User: What is the starting design, and how does it sit on its target?
The target is ATP synthase subunit delta from Betaproteobacteria: MAELTTVARPYGEAVFRAAVEAGSVAAFGDALFVLGATADDPQAAALLGNPKVTVTEKVAVLSAPAGALAMPVANLLTMLIESGKASLLPFIAEHFAKLQREHEGVVKATITSAMVLSDADKVGLVEALGRKYGKRVEAVVVVDAELIGGARVQIGDDVIHASVRDTLDQMKQALTA
The starting minibinder is: DILEIAISIVRNVLDRFDDAFEEAEEDGNDGGDFLERIENAIPLLEKLLRRFERDDDDDEDDD

A model of the two together, with the target as the first chain:
Amino acid sequence: MAELTTVARPYGEAVFRAAVEAGSVAAFGDALFVLGATADDPQAAALLGNPKVTVTEKVAVLSAPAGALAMPVANLLTMLIESGKASLLPFIAEHFAKLQREHEGVVKATITSAMVLSDADKVGLVEALGRKYGKRVEAVVVVDAELIGGARVQIGDDVIHASVRDTLDQMKQALTA
Amino acid sequence: DILEIAISIVRNVLDRFDDAFEEAEEDGNDGGDFLERIENAIPLLEKLLRRFERDDDDDEDDD
Repeated sequence: MAELTTVARPYGEAVFRAAVEAGSVAAFGDALFVLGATADDPQAAALLGNPKVTVTEKVAVLSAPAGALAMPVANLLTMLIESGKASLLPFIAEHFAKLQREHEGVVKATITSAMVLSDADKVGLVEALGRKYGKRVEAVVVVDAELIGGARVQIGDDVIHASVRDTLDQMKQALTA
Repeated sequence: DILEIAISIVRNVLDRFDDAFEEAEEDGNDGGDFLERIENAIPLLEKLLRRFERDDDDDEDDD
């Protein structure tokens, strides 16, 4: 039973508070992202399960890809290794990233389009979305050549559809209304 | 050896990040926050591996 996301949440919230207090949210997020990826490595998983390897050695190896860790992150890593919960790291990192986006006032948008968007078109859509939602928008563009006409933007709970004709202009107009 | 394991893990993480970045480019996806974090991490991992390789190669250098 994998309820790891629920178990990881308190850890993510605690280390996020430490990151805010330290004024280093981005640095904590980057470190946790790398630690999560490291914990997924099969050699790292094998090392974590080896009783002949000390906790100090496990910490040193798991922290290597992330480099020098801020004290709260290093303490978290050590505690998870000591309690046999290092497998929570990817889920802790994911929850931290969510908290970071909320803290920064950033919302993620998925733009599904039949054609590749130019950089200028993407910037224009992101700016229009930002004005409509009052937040900084980070857009992910998914190109689906089999999409029959139009484009679709999913942002938060909202979905914006555009017709086959003048798809981009119509979306920009709808967002400015 | 603990150091050799650490080097191997760093290389594996770098390889996975490189693969994920290349796959996103081929699909036309910009990946947003996820790819930005990968893009920032790759040069740091490469720099770390070069330091390990520099330490290994101290015995013999060619100009």

Advisor: It lies against the target with two helices. On the first, Ile9 meets target Asp41, Gln43 and Ala44, and Val10 meets target Ala64 and Pro65. Phe17 and the second helix's Phe34 and Ile38 gather around target Phe33, while binder Asp33 forms a salt bridge with target Arg101. Every structure and outcome here is a computer prediction, with no laboratory measurement behind it.

User: In the first round, is V10S with F17L expected to keep, gain or lose binding?

Advisor: Likely to lose it. Val10 covers target Ala64 and Pro65, Phe17 covers target Phe33 and Ala37, and the variant has no reliable pose. Both mutations remove nonpolar bulk, so either could be responsible.

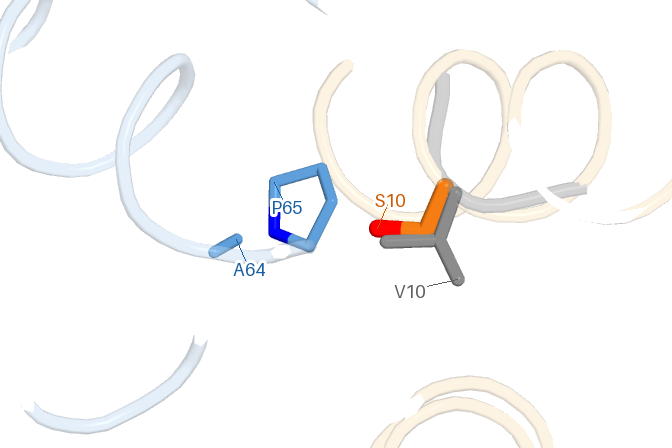
V10S beside target Ala64 and Pro65, with the old side chain gray, the new one orange and target residues blue. Throughout, dashed lines are the polar contacts of just the one model drawn; only those that persist from model to model count as bonds in the text.

User: Does L48A reduce predicted binding?

Advisor: No, it holds. Leu48 only grazes target Ala64 and Pro65, whereas the smaller alanine settles against Pro65. Phe52 reaches target Ala64, but Arg37 loses a backbone hydrogen bond to target Gly29. The parent sequence, meaning the best design so far, stays unchanged.

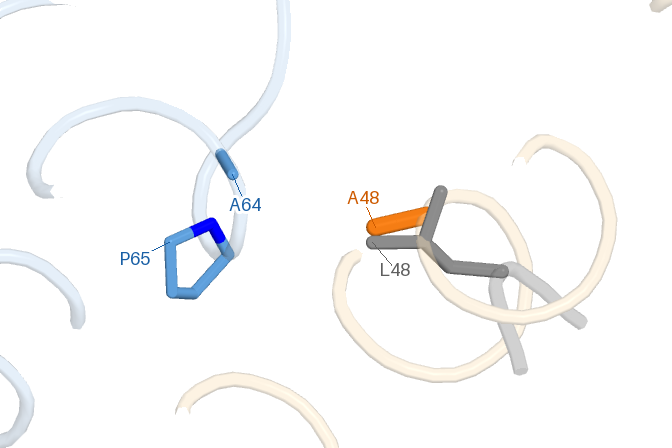
L48A beside target Ala64 and Pro65.

User: Would D27L make a stronger or weaker predicted binder?

Advisor: Stronger, and it joins the parent sequence. Asp27 only brushes target Val143 and leucine makes no lasting contact, so packing doesn't explain it. Binder Glu36 no longer sits near target Glu138, which may ease repulsion.

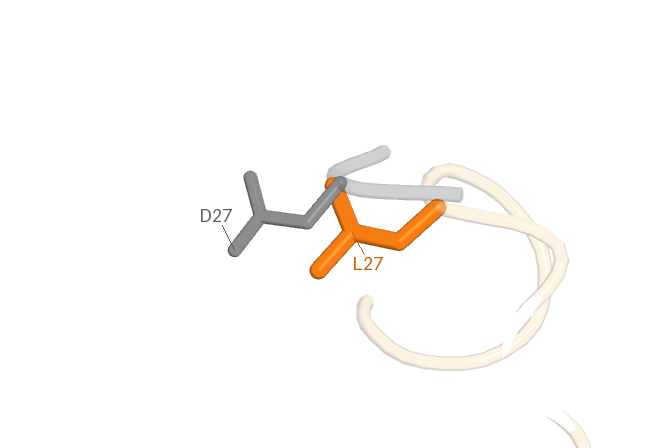
D27L, with no target residue close enough to draw.

User: Is L48M a predicted improvement over the parent sequence?

Advisor: No, it's a step backward. Methionine trades leucine's glancing contact with target Ala64 and Pro65 for an equally faint one with Ala64 and Gly67. Since alanine is tolerated, extra length seems unhelpful here.

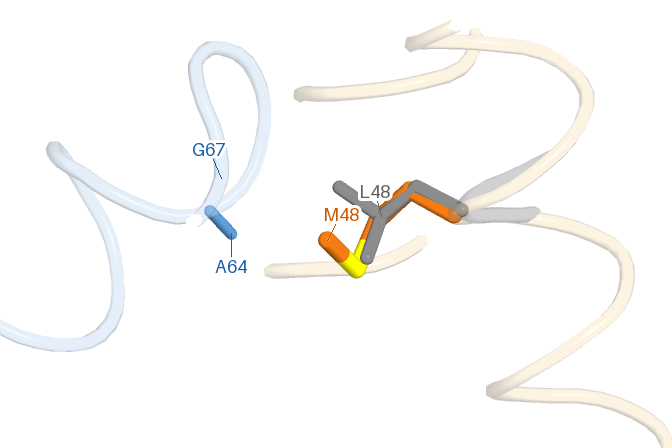
L48M near target Ala64 and Gly67, with the old binder laid onto the new pose.

User: Should I2L with L45I keep, gain or lose binding?

Advisor: It is likely to lose a great deal. Ile2 lightly touches target Leu47, Val53, Glu57 and Val61, and Leu45 rests on target Pro65. No dependable pose remains. Both mutations merely shift a branch point, and the contacts don't explain so large a loss.

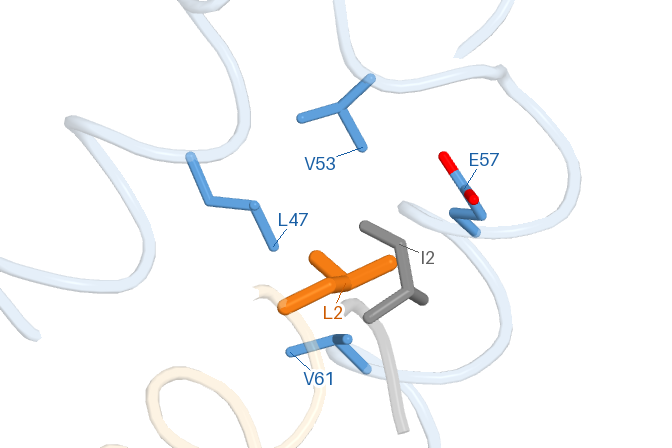
I2L beside target Leu47, Val53, Glu57 and Val61.

User: Does I9S with L45M reduce predicted binding?

Advisor: Yes, sharply, leaving the pose uncertain. Serine probably cannot fill Ile9's place against target Asp41, Gln43 and Ala44, though methionine may also disturb Leu45's fit on target Pro65.

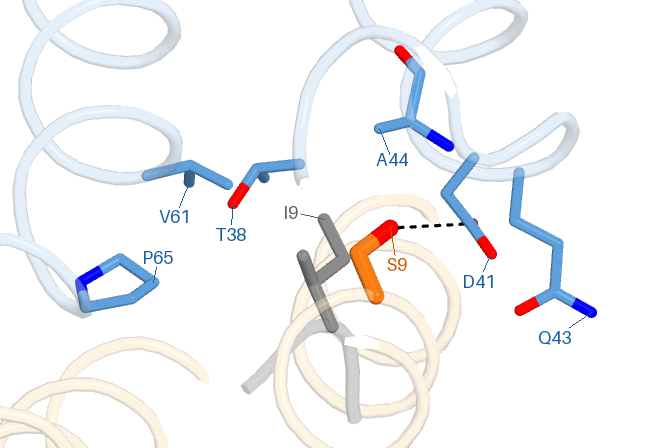
I9S among target Thr38, Asp41, Gln43, Ala44, Val61 and Pro65.

User: Would I9V, L35Y and L44I together be predicted stronger or weaker?

Advisor: Stronger, and all three carry forward. Valine keeps isoleucine's branched, nonpolar character and its contacts with target Asp41, Gln43 and Ala44. Binder positions 35 and 44 make no consistent contact before or after, so the source of the gain is unclear.

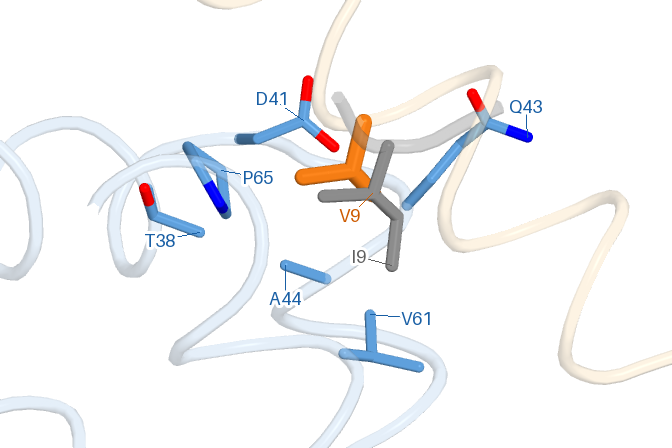
I9V among target Thr38, Asp41, Gln43, Ala44, Val61 and Pro65.

User: Is E26N with N29K a predicted improvement?

Advisor: No, it's a long step backward, with no trustworthy pose. Glu26 only skims target Val116, but Asn29 lies against target Val140 and Val141 and hydrogen-bonds to the latter's backbone. Lysine may spoil that short-range fit, though neither mutation is isolated.

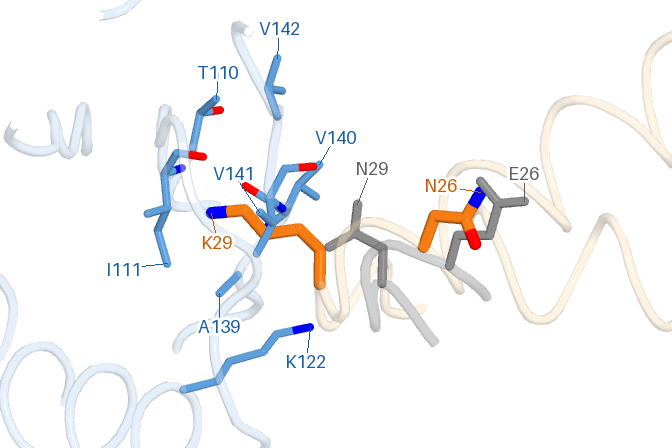
N29K and E26N near target Val140 and Val141, with the variant laid onto the earlier pose.

User: Is F34L with L48A expected to keep, gain or lose binding?

Advisor: Likely to gain, and both enter the parent sequence. Leu34 retains phenylalanine's contact with target Phe33, and Ala48 again settles on target Pro65. Ala41 now reaches target Phe33 and Ile44 reaches target Ala66, although Val13 leaves target Thr38. Smaller side chains may let the second helix sit closer. L48A alone was neutral on an earlier parent, so F34L or the combination may matter.

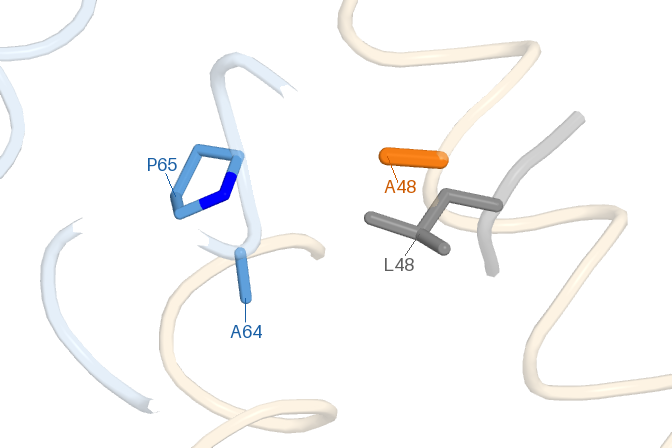
L48A beside target Ala64 and Pro65.

User: Does N12L with L34D reduce predicted binding?

Advisor: Yes, severely, and no convincing pose emerges. Leucine cannot make Asn12's hydrogen bonds to target Asp41 and Gln43, while aspartate puts a charge where Leu34 meets target Phe33. Either could be costly.

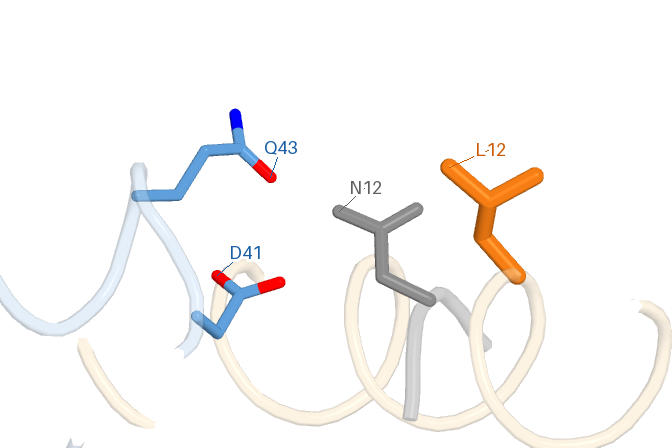
N12L beside target Asp41 and Gln43, with the variant laid onto the earlier pose.

User: Would V10D, D33F and L34S make a stronger or weaker predicted binder?

Advisor: Much weaker, with no settled pose. Binder Asp33's salt bridge to target Arg101 is sacrificed, and polar groups replace the nonpolar contacts of Val10 with target Ala64 and Pro65 and of Leu34 with target Phe33. Their effects can't be separated.

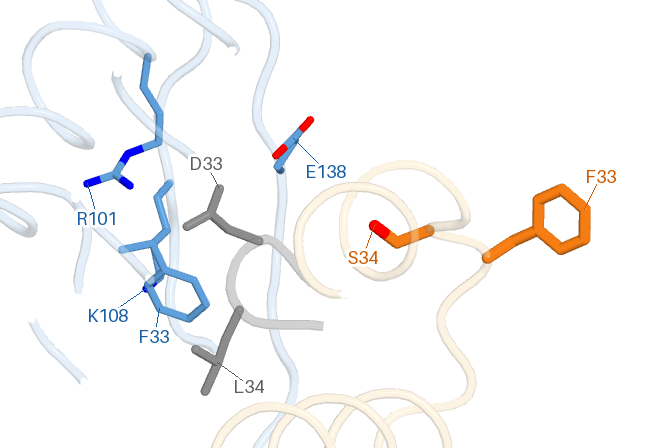
D33F and L34S near target Phe33, Arg101, Lys108 and Glu138, with the variant laid onto the earlier pose.

User: Is R16K with D55E a predicted improvement?

Advisor: No, it's on par, and neither is kept. Lysine drops Arg16's hydrogen bond to the backbone of target Ala37, suggesting that bond is dispensable. Binder position 55 makes no lasting contact either way.

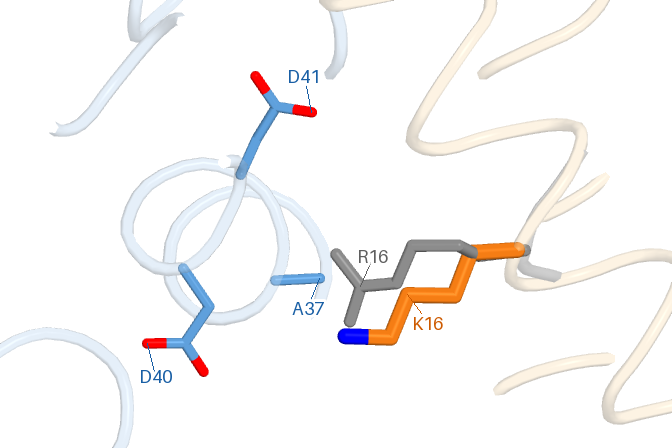
R16K near target Ala37, Asp40 and Asp41.

User: Should V9A with F52N keep, gain or lose binding?

Advisor: It is likely to lose heavily, and its placement is uncertain. Val9 sits against target Asp41 and Ala44, and Phe52 against target Ala64. Both mutations strip away nonpolar surface, plausibly loosening both helices.

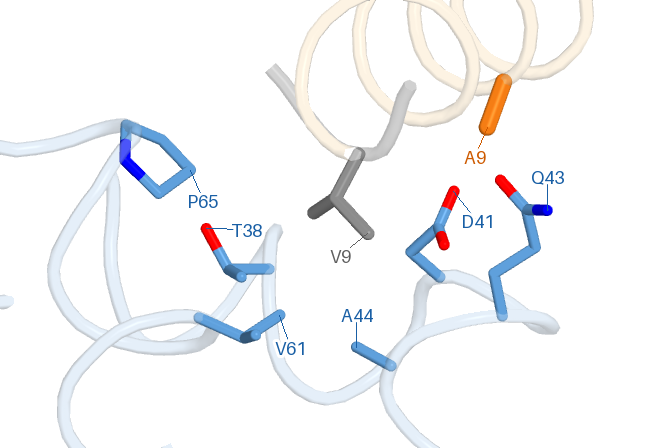
V9A near target Asp41 and Ala44, with the variant laid onto the earlier pose.

User: Does V9T with I44E reduce predicted binding?

Advisor: Yes, greatly, leaving no reliable pose. Threonine keeps valine's shape but brings a hydroxyl toward target Ala44. Ile44 now lies against target Asp30 and Ala66, so glutamate there may be repelled by the aspartate. Either mutation could account for it.

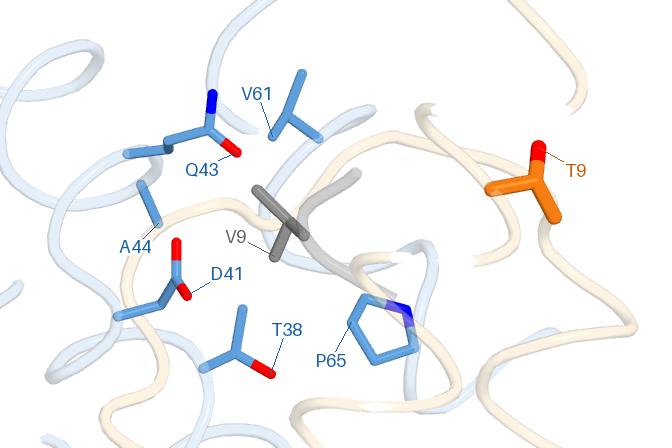
V9T near target Asp41 and Ala44, with the variant laid onto the earlier pose.

User: Would V13A with R37S be predicted stronger or weaker?

Advisor: Far weaker, without a dependable pose. Val13 touches target Ala37, while Arg37 lies across target Phe33 and forms a salt bridge with target Glu94. Serine can do neither job, though shrinking Val13 may also contribute.

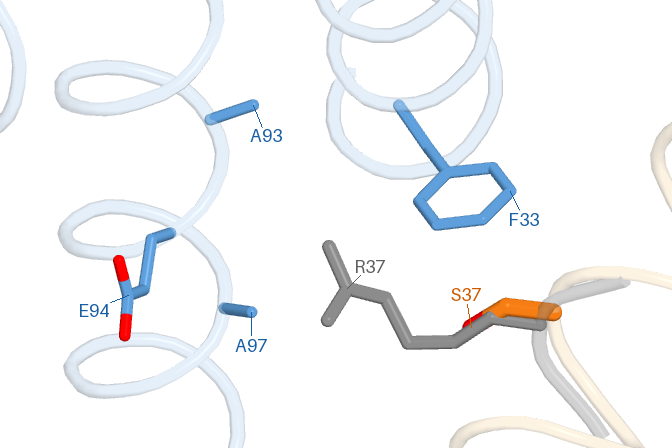
R37S near target Phe33, Ala93, Glu94 and Ala97.

User: Is A6E with A41S a predicted improvement?

Advisor: No, it's a major setback. Ala6 rests on target Val61 and Ala41 on target Phe33; afterward, Glu6 has no stable partner and Ser41 merely brushes target Val164. Val9 and Phe52 lose packing too. The binder seems displaced, perhaps because these snug sites disfavor polar groups.

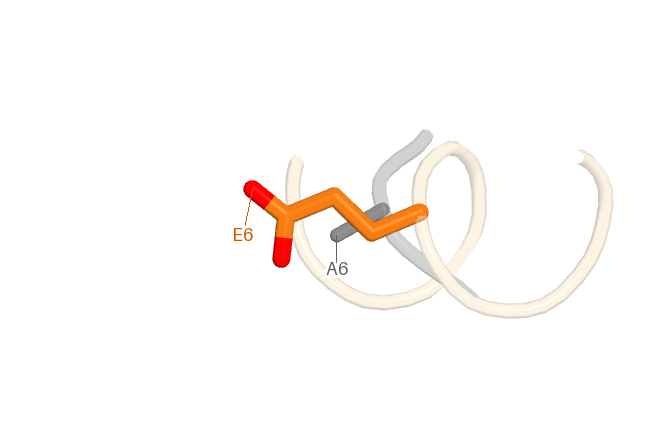
A6E, with the old binder laid onto the new pose and no target residue close enough to draw.

User: Is V10T with L45I expected to keep, gain or lose binding?

Advisor: Likely to gain, and both are kept. Thr10 gives up target Ala64 but holds Pro65, and Ile45 adds target Val34 to its contact with Pro65. Ile5 and Val9 reach target Val61, and Val13 regains target Thr38. Threonine preserves valine's branching, unlike serine or aspartate, which may explain why it fits. L45I also appeared in the loss with I2L, so its effect may depend on its surroundings.

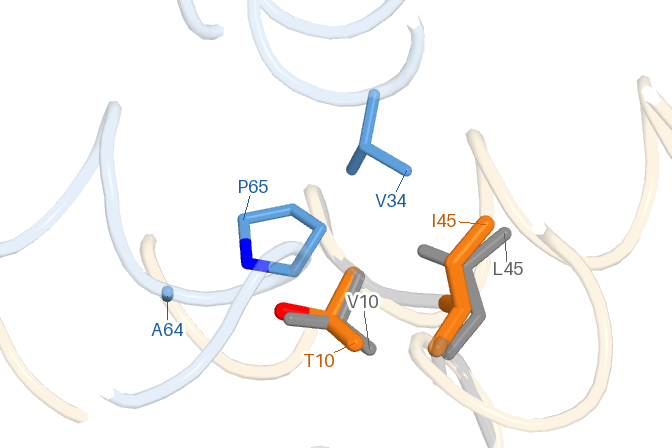
V10T and L45I beside target Val34, Ala64 and Pro65.

User: Does D33Q with I45M reduce predicted binding?

Advisor: Yes, it does. Gln33 hydrogen-bonds to target Arg101 and the backbone of Ala97, but gives up aspartate's salt bridge. Met45 keeps target Pro65 and loses Val34, while Arg37 loses its salt bridge to target Glu94. The new hydrogen bonds apparently don't make up for these losses.

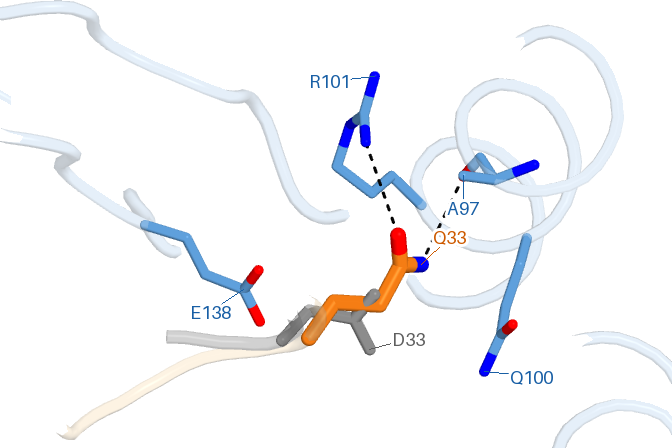
D33Q near target Ala97, Gln100, Arg101 and Glu138, with the old binder laid onto the new pose.

User: Which design comes out best overall?

Advisor: The one carrying I9V, V10T, D27L, F34L, L35Y, L44I, L45I and L48A. It has a confidently modelled interface and far better predicted binding than the start.
Its sequence is: DILEIAISVTRNVLDRFDDAFEEAEELGNDGGDLYERIENAIPIIEKALRRFERDDDDDEDDD

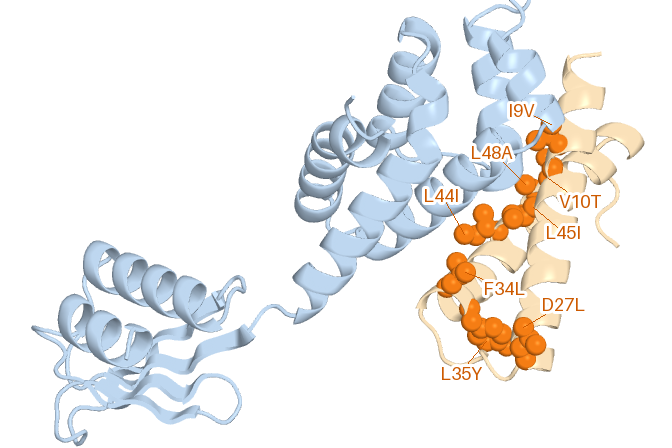
The final complex, with the target pale blue, the binder pale orange and the changed side chains as orange spheres.

User: What does this target want from a binder?

Advisor: The predictions favor close nonpolar packing around two patches. Target Phe33 is covered by Phe17, Leu34, Ile38 and the small Ala41. The stretch from target Val61 to Ala66 takes small residues at binder positions 6 and 48, compact branched ones at 9, 10, 44 and 45, and Phe52.

Around those patches, they favor keeping Asn12's hydrogen bond to target Asp41 and the salt bridges from binder Asp33 to target Arg101 and from Arg37 to target Glu94. They disfavor methionine at 45 or 48, anything smaller than valine at 9, and charges or serine at the packed positions, although threonine is accommodated at 10. Most of these preferences come from combined mutations, so each one remains an inference.